The binder covers a mostly greasy patch on its target, a DUF1799 domain-containing protein from Roseobacteraceae. Two helices supply most of this surface, with small alanines and larger hydrophobic side chains exposed on them, and a neighbouring loop adds a tryptophan at the edge. A histidine and a glutamate give the patch some polar character. The binder is a nanobody, a single antibody domain that reaches its target through three loops, CDR1, CDR2 and CDR3.

Every structure here is modelled, and every verdict on binding is a prediction resting on how that modelled interface is judged, not a laboratory measurement. Residues are numbered sequentially along each chain as shown, not by an antibody scheme.

Target sequence: MEPDVGAVWAEHVPAVEAFLVCQTQWRWVPRYGARDRAAGLDYAGCDVALRHAGIEVTPELWEQFRVIELAAKAALNEG
Starting binder, the first parent sequence: QVQLVESGGGLVQPGRSLRLSCAASGYTFIIFYMAWYRQAPGKQRELVASILINGIPYYADSVKGRFTISRDNGKNTVYLQMNSLKPEDTAVYYCNVNLTNYWGQGTQVTVSS

The predicted pose of the binder on its target:
Amino acid sequence: MEPDVGAVWAEHVPAVEAFLVCQTQWRWVPRYGARDRAAGLDYAGCDVALRHAGIEVTPELWEQFRVIELAAKAALNEG
Amino acid sequence: QVQLVESGGGLVQPGRSLRLSCAASGYTFIIFYMAWYRQAPGKQRELVASILINGIPYYADSVKGRFTISRDNGKNTVYLQMNSLKPEDTAVYYCNVNLTNYWGQGTQVTVSS
């Protein structure tokens, strides 16, 4: 059984949807001889995108969003 | 253009296993979320299992403990290991990437004695 460390996965789809709406907002840092490194999402751009997508951001959704962002950032920079 | 190709379905007896695969191609964004859905005749398409880019999975209650989802990020491929199959698992199985409206033809799974 996988522990639910600080995240509420029972409602994972809304947080995933919000994150995917924001996937165009990655800030990239160029690297010599390698793929660009993801530096993080631009939250101002995320706010605009989420508002236009009609997604209401509660403190709970935002917490899950940040967990997903961190996991995605690590995966993007691996390799 | 985006192509999703599901495979691995078949006709099996109850209690047996199948392993589904789905390869995504032509998708220019990074695939952060992959999922398996299924649709039985006369029913709505339902989420079966999903997996984030870092490997964290989700399972519908009806399949938890029997199905295992996994992904190969280098190949943009998602897998579904289906053990202890039951007649109620009979459906066309579809994969999905990033909650898009892109769908393949699916792969038929039939569990019948």
């Amino acid at each position: 059984m996988e522990p639910d460390v600080g995240a509420v996965w029972a409602e994972h789809v809304p947080a995933v949807e919000a994150f995917l709406v924001c996937q165009t907002q990655w800030r990239w840092v160029p690297r010599y001889g390698a793929r660009d490194r993801a530096a993080g999402l631009d939250y101002a751009g995320c706010d605009v995108a989420l508002r236009h997508a009609g997604i209401e951001v509660t403190p709970e959704l935002w917490e899950q969003f940040r967990v997903i962002e961190l996991a995605a950032k690590a995966a993007l920079n691996e390799g | 253009q985006v192509q999703l190709v599901e495979s691995g379905g078949g006709l099996v007896q109850p209690g047996r296993s199948l392993r589904l695969s789905c390869a995504a191609s032509g998708y220019t964004f990074i695939i952060f979320y992959m999922a398996w859905y299924r649709q039985a005749p006369g029913k709505q398409r339902e989420l079966v299992a999903s997996i984030l880019i870092n490997g964290i999975p989700y399972y519908a209650d009806s399949v938890k403990g029997r199905f295992t989802i996994s992904r190969d990020n280098g190949k943009n491929t998602v897998y579904l290991q289906m053990n202890s199959l039951k007649p109620e698992d009979t459906a066309v199985y579809y994969c999905n990437v990033n909650l898009t409206n892109y769908w393949g033809q699916g792969t038929q799974v039939t569990v019948s004695s």

In this parent sequence, CDR1 places I30 and F32 against the target's helices, touching F19, L20, A72 and L76 between them, while Y33 packs on H12 and V16 and hydrogen-bonds to H12. In CDR2, S50 also hydrogen-bonds to H12, L52 and I56 pack on W9, I53 and N54 meet A75 and A71, and Y58 lies on H12. In CDR3, N98 sits on L20, and L99 contacts V16, E17 and L20. Try to guess each answer before reading on.

Does the candidate with N to S at position 98 show enhanced affinity over the parent sequence? No, its predicted affinity is diminished. In the parent sequence, the binder's N98 in CDR3 packs on the target's L20. With S98 the model gives no placement we can trust, so there are no new contacts to read. Serine stays polar but is shorter, and the lost reach probably hurts. The parent sequence keeps N98.

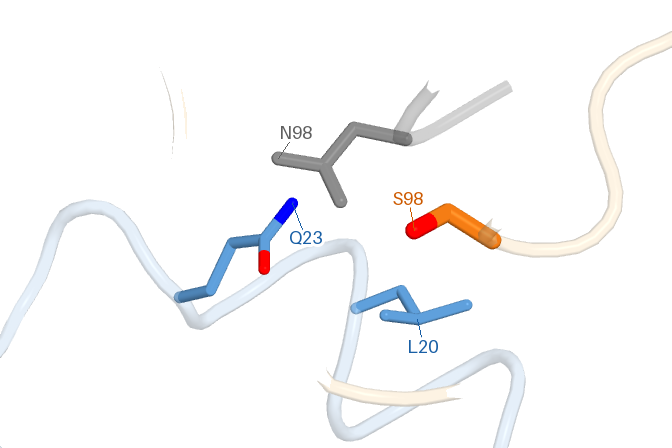
N to S at position 98, with the old binder side chain in gray, the new one in orange and the target's L20 and Q23 in blue. The close-ups each come from a single predicted structure, whose polar contacts are dashed; only those that persist from model to model count as bonds in the text.

How does the candidate with I to G at position 53 stack up against the parent sequence on binding? Behind it, by prediction. I53 sits in the binder's CDR2 and packs on the target's A75. Glycine has no side chain to put there, and the model finds no reliable pose for the variant. The likely reason is simple: a hydrophobic contact is removed and nothing replaces it. I53 stays.

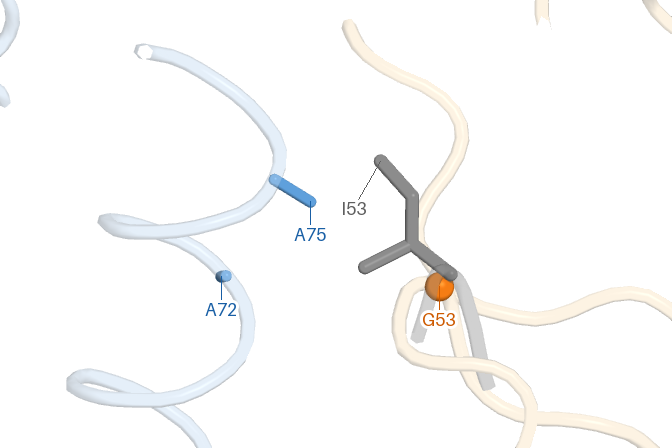
I to G at position 53, laid onto the earlier design's pose, with the target's A72 and A75.

Is binding to the target worse or better with two mutations together, F to V at position 32 and Y to V at position 58? Better, the model predicts. In CDR1, F32 touches the target's F19, L20, A72 and L76, whereas V32 touches F19 and I68. In CDR2, V58 still packs on H12, as Y58 does. The whole pose shifts: L52 trades W9 for H12, I53 now meets A71, I30 swaps L76 for A72, and Y33 loses its hydrogen bond to H12. Smaller hydrophobic side chains may let the loops settle differently, but the two mutations are not separated, so neither earns the credit alone. Both are carried forward, and the parent sequence now has V32 and V58.

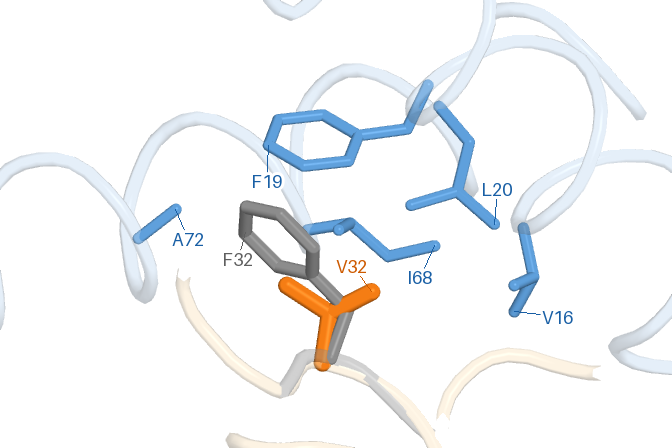
F to V at position 32, with the old binder laid onto the new pose, beside the target's V16, F19, L20, I68 and A72.

Claim: the candidate with L to W at position 99 is a better binder than the parent sequence. Agree or disagree? Disagree; it is predicted to bind far worse. In the new pose, the binder's L99 in CDR3 packs on V13 and V16 of the target. For W99 the model offers no dependable placement. Tryptophan is much bulkier than leucine, and the space beside these valines probably does not accommodate it. L99 remains.

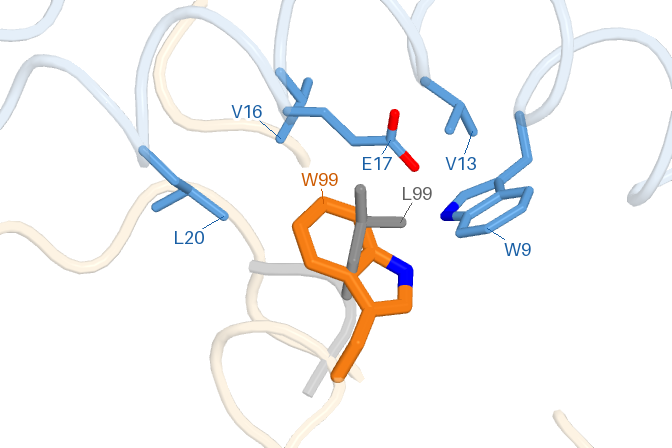
L to W at position 99, with the target's W9, V13, V16, E17 and L20.

Can you tell me, is the candidate with Y to K at position 33 better, worse or the same as the parent sequence for binding the target? Worse, according to the prediction. Y33 in CDR1 packs on the target's V13 and V16, and K33 keeps only V16. Lysine is long enough to reach the surface, but it swaps an aromatic ring for a flexible, charged chain, which is likely a poor match for two valines. Y33 stays in the parent sequence.

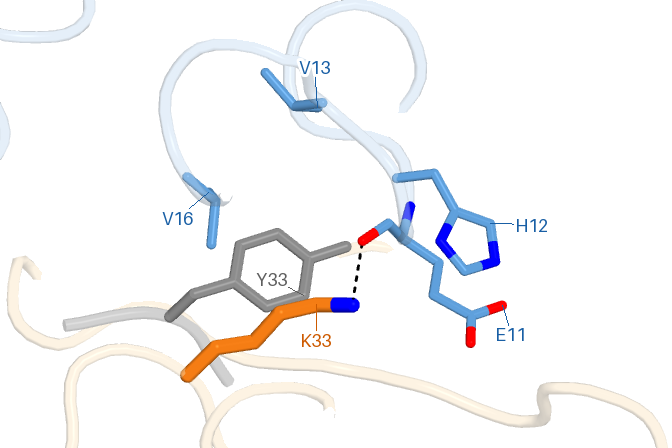
Y to K at position 33, with the target's E11, H12, V13 and V16.

Does the candidate with I to H at position 30 show enhanced affinity over the parent sequence? No, predicted affinity is greatly diminished. I30 in CDR1 packs on F19, A72 and A75 of the target, a thoroughly hydrophobic set of neighbours. With H30 no trustworthy pose emerges. Histidine is more polar than isoleucine, and burying it here probably costs more than its ring can repay. I30 is kept.

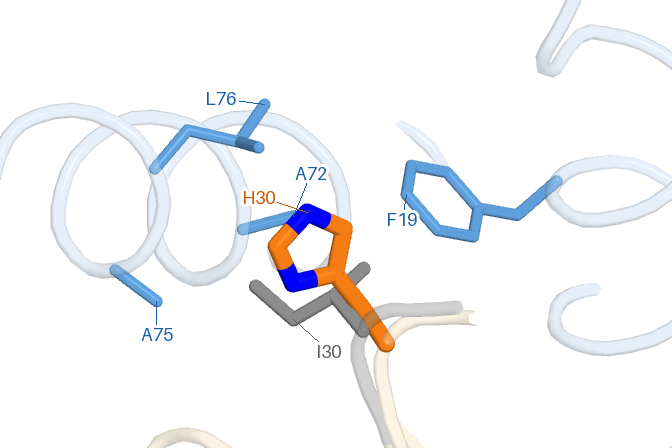
I to H at position 30, with the target's F19, A72, A75 and L76.

How does the candidate with Y to Q at position 33 stack up against the parent sequence on binding? Behind it, by prediction. Like lysine at this position, Q33 holds on to the target's V16 but loses V13. Elsewhere the binder's I30 picks up L76, which does not make up the difference. Glutamine carries no charge, so charge alone cannot explain the trouble at position 33; the loss of the aromatic ring is the likelier common cause. Y33 stays.

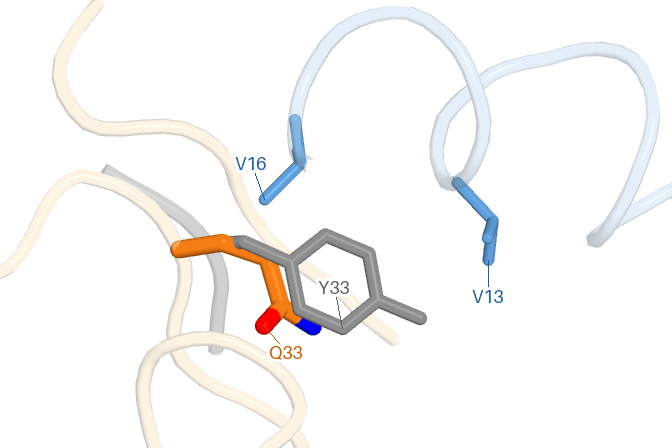
Y to Q at position 33, with the target's V13 and V16.

Is binding to the target worse or better with N to G at position 54? Neither; the prediction is essentially unchanged. N54 in CDR2 only grazes the target's V67 and A71, and G54 still grazes A71. The binder's I30 also gains L76. With so little contact at stake, removing the side chain probably has little to disturb. The mutation is not carried forward, so the parent sequence retains N54.

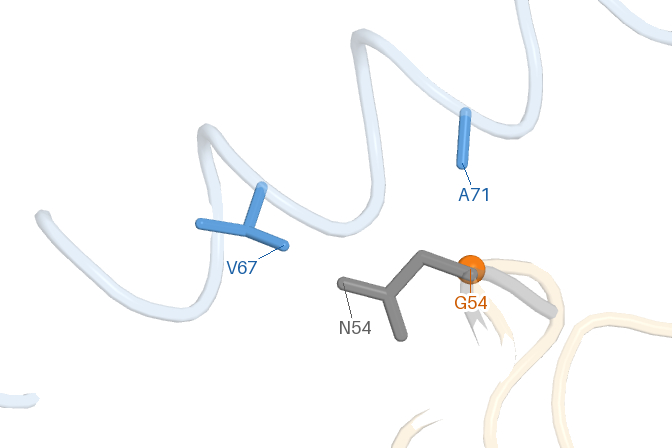
N to G at position 54, with the target's V67 and A71.

Claim: the candidate with Y to M at position 59 and N to V at position 98 is a better binder than the parent sequence. Agree or disagree? Disagree; it is predicted to bind worse. Y59, in CDR2, makes only slight contact with the target's V8, and M59 makes none that lasts. N98 packs on L20, and V98 loses that contact. The pose shifts too: V32 exchanges I68 for V16, V58 leaves H12, I30 gains L76 and I53 gains A72. The lost L20 contact may matter, but with two mutations made together the blame cannot be assigned. Both original residues stay.

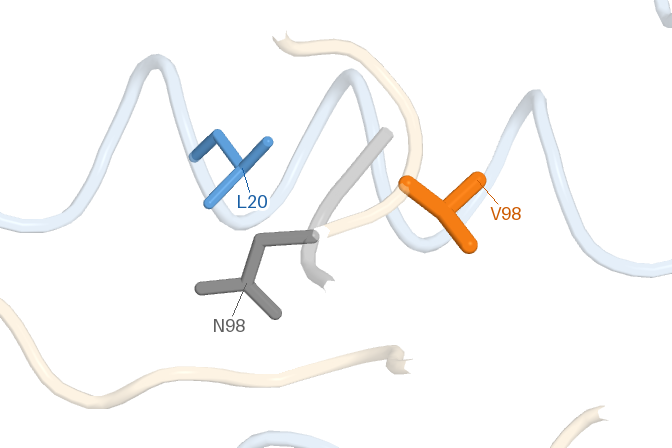
N to V at position 98, with the target's L20.

Can you tell me, is the candidate with I to S at position 30 and L to N at position 52 better, worse or the same as the parent sequence for binding the target? Far worse, the model predicts. I30 packs on F19, A72 and A75 of the target, while L52 in CDR2 packs on H12 and I68. Neither replacement has a pose worth trusting. Two hydrophobic side chains become polar at once, which probably weakens the greasy contact, though their separate shares remain unknown. I30 and L52 both stay.

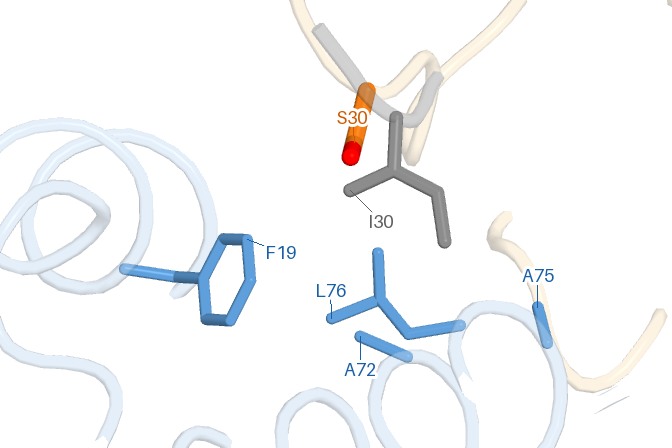
I to S at position 30, laid onto the earlier design's pose, with the target's F19, A72, A75 and L76.

Does the candidate with L to Y at position 52 show enhanced affinity over the parent sequence? No, it is predicted to be diminished. L52 packs on the target's H12 and I68; Y52 gives up both and lands on V16 instead. I30 gains L76 along the way, without rescuing the candidate. Tyrosine is larger than leucine, so it probably cannot occupy the same space. The parent sequence keeps L52.

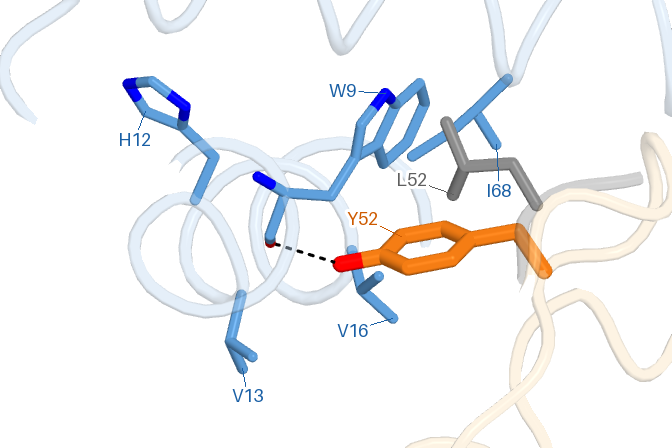
L to Y at position 52, with the target's W9, H12, V13, V16 and I68.

How does the candidate with L to F at position 52 stack up against the parent sequence on binding? Far behind it, by prediction. The contacts at risk are again those of L52 with the target's H12 and I68, and this time the model finds no reliable placement at all. Phenylalanine is hydrophobic, so greasiness alone is not enough here. As with tyrosine, the bulk of an aromatic ring is the likely problem. L52 stays.

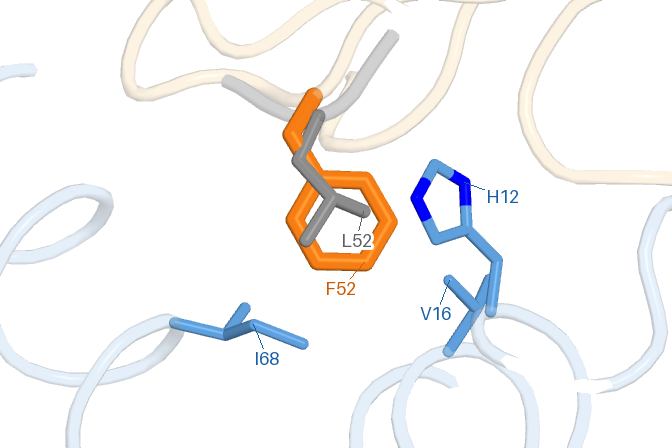
L to F at position 52, with the target's H12, V16 and I68.

Is binding to the target worse or better with P to D at position 57? Neither; the predicted binding is about the same. P57 in CDR2 brushes the target's H12, and D57 has no lasting contact with the target. A charged side chain is probably tolerated because this position sits at the margin of the interface. The mutation is not adopted, and P57 remains.

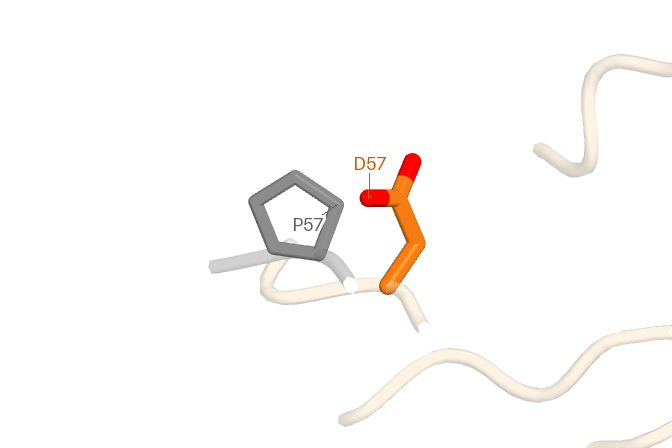
P to D at position 57, where no target residue lies close enough to be drawn.

Claim: the candidate with I to N at position 30 and V to N at position 32 is a better binder than the parent sequence. Agree or disagree? Disagree; it is predicted to bind far worse. Both positions are in CDR1. I30 packs on the target's F19, A72 and A75, and V32 on F19 and I68. With two asparagines the model has no dependable pose. Polar amides are probably poor partners for these hydrophobic neighbours, but the pair is tested only together. I30 and V32 stay.

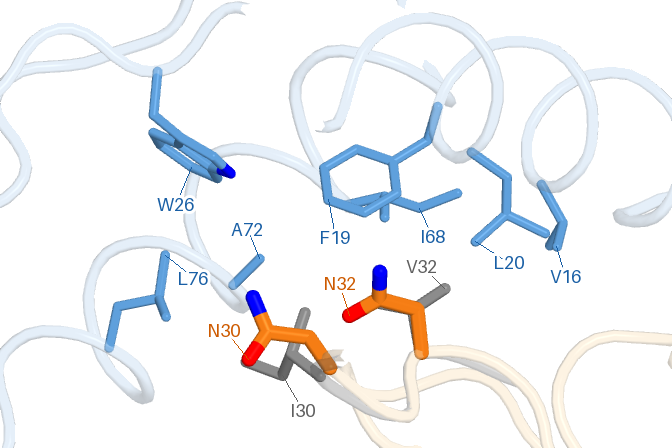
V to N at position 32 and I to N at position 30, laid onto the earlier design's pose, with the target's V16, F19, L20, W26, I68, A72 and L76.

Can you tell me, is the candidate with N to A at position 98 better, worse or the same as the parent sequence for binding the target? Far worse, by prediction. N98 packs on the target's L20, and no trustworthy pose shows what A98 does instead. Alanine is shorter than asparagine and lacks its polar group, so losing both features may explain the drop. N98 is retained.

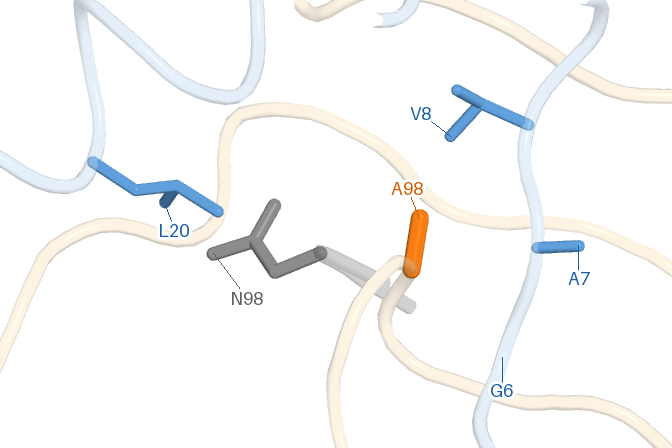
N to A at position 98, with the target's G6, A7, V8 and L20.

Does the candidate with N to M at position 98 show enhanced affinity over the parent sequence? No, predicted affinity is strongly diminished. Methionine is long and hydrophobic, so it might seem a natural partner for the target's L20, yet the model settles on no reliable pose. Reach and greasiness evidently do not replace asparagine, whose polar group may be doing something that the L20 contact alone does not reveal. N98 stays.

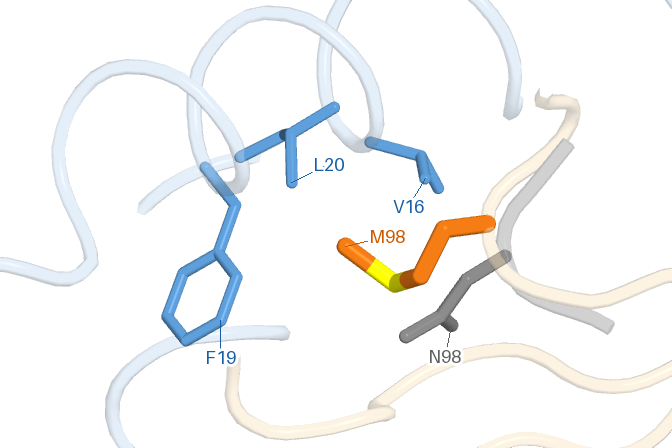
N to M at position 98, with the target's V16, F19 and L20.

How does the candidate with I to Y at position 53 stack up against the parent sequence on binding? Ahead of it, by prediction. I53 packs on the target's A71, while Y53 covers both A71 and A75. Around it, L52 gains W9, N54 packs more firmly on A71, and I30 trades A72 for L76. Next to small alanines, a larger side chain probably has room to spread. The mutation is carried forward, and the parent sequence now has Y53 alongside V32 and V58.

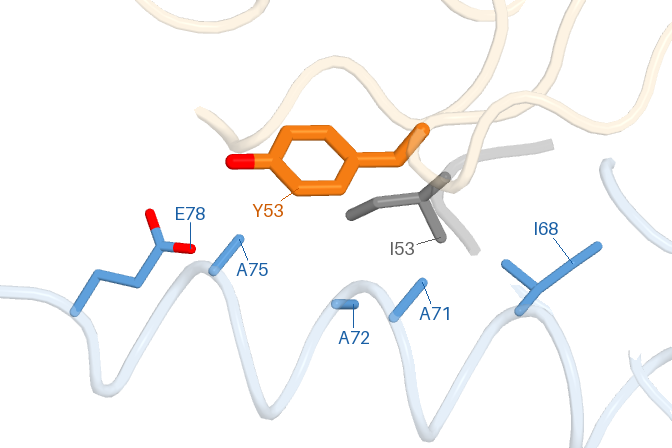
I to Y at position 53, with the target's I68, A71, A72, A75 and E78.

Is binding to the target worse or better with F to N at position 29 and S to A at position 50? Far worse, the model predicts. F29 in CDR1 packs on the target's Q23, and N29 barely reaches it. S50 hydrogen-bonds to H12, and A50 packs on W9 instead. The pose shifts as well, and I56 loses both its W9 contact and its backbone hydrogen bond to H12. Alanine's side chain cannot hydrogen-bond, which may contribute, but the two mutations are not separated. F29 and S50 stay.

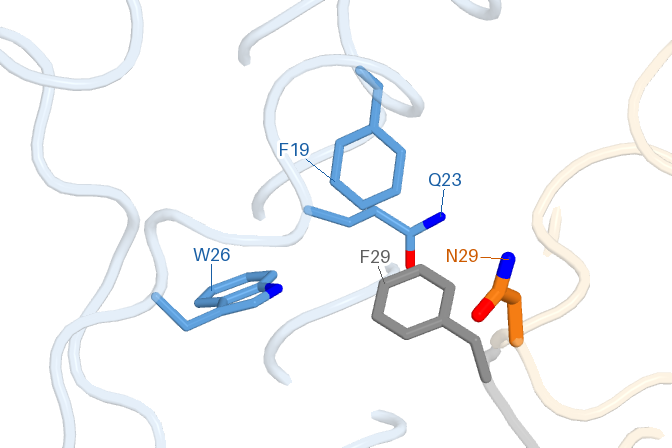
F to N at position 29, with the target's F19, Q23 and W26.

Claim: the candidate with Y to L at position 53 is a better binder than the parent sequence. Agree or disagree? Agree, it is predicted to bind better. Y53 packs on the target's A71 and A75; L53 packs on A71 and A72. I30 also moves from L76 back to A72. The number of neighbours hardly changes, so the contacts do not fully explain the gain. Leucine's purely hydrophobic side chain may simply suit the alanines better than tyrosine, with its polar hydroxyl. The mutation is carried forward.

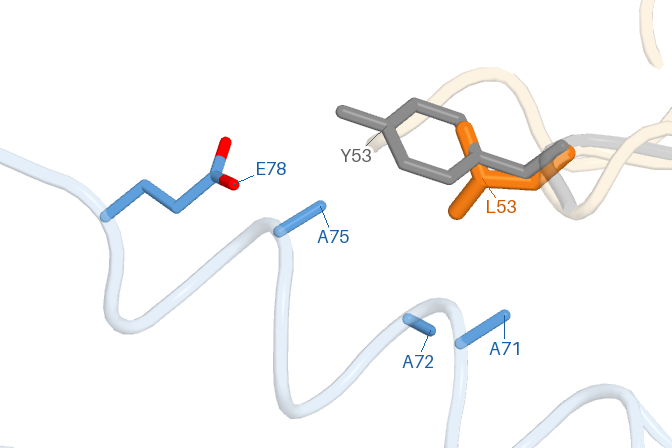
Y to L at position 53, with the target's A71, A72, A75 and E78.

This candidate is the overall best, and it is predicted to bind far better than the starting binder. It differs from the start at three positions, V32, L53 and V58, and the model is confident in its interface.

Final binder: QVQLVESGGGLVQPGRSLRLSCAASGYTFIIVYMAWYRQAPGKQRELVASILLNGIPVYADSVKGRFTISRDNGKNTVYLQMNSLKPEDTAVYYCNVNLTNYWGQGTQVTVSS

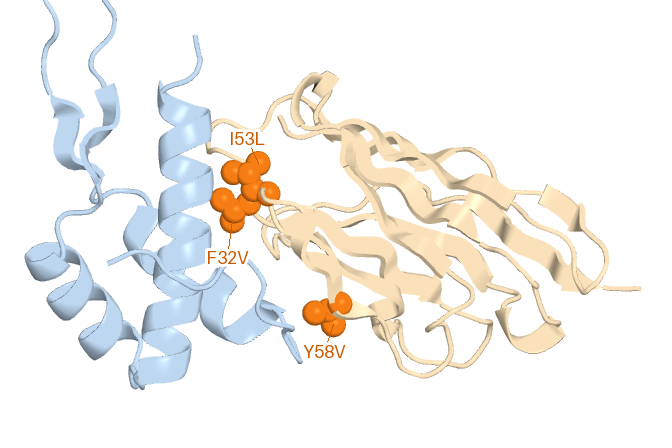
The whole final complex, with the target in pale blue, the binder in pale orange and the changed side chains as orange spheres.

So what does this target want from a binder? The predictions favor a hydrophobic CDR1 and CDR2 fitted to the helices. At position 30, keep isoleucine against A72 and A75: histidine fails badly alone, and serine and asparagine fail in pairs. At position 32, valine on F19 and I68 serves well, though its gain arrives together with V58, which lies along W9 to H12. Position 52 wants leucine, since both aromatic replacements lose out. Position 53 wants a side chain with reach over the alanines: glycine is poor, tyrosine improves on isoleucine, and leucine does better still.

Position 33 favors tyrosine over lysine or glutamine, and position 99 favors leucine over bulky tryptophan. Position 98 calls for asparagine; serine, alanine and methionine all fall short, and valine does too in a paired test, even though the L20 contact does not fully say why. Keep F29 near Q23 and S50 bonded to H12, remembering that these two are challenged only together. Positions 54 and 57 look tolerant and offer little to gain from the changes tried. Above all, avoid putting polar groups where the helices are greasy, and avoid assuming that a bigger side chain always fills a space better.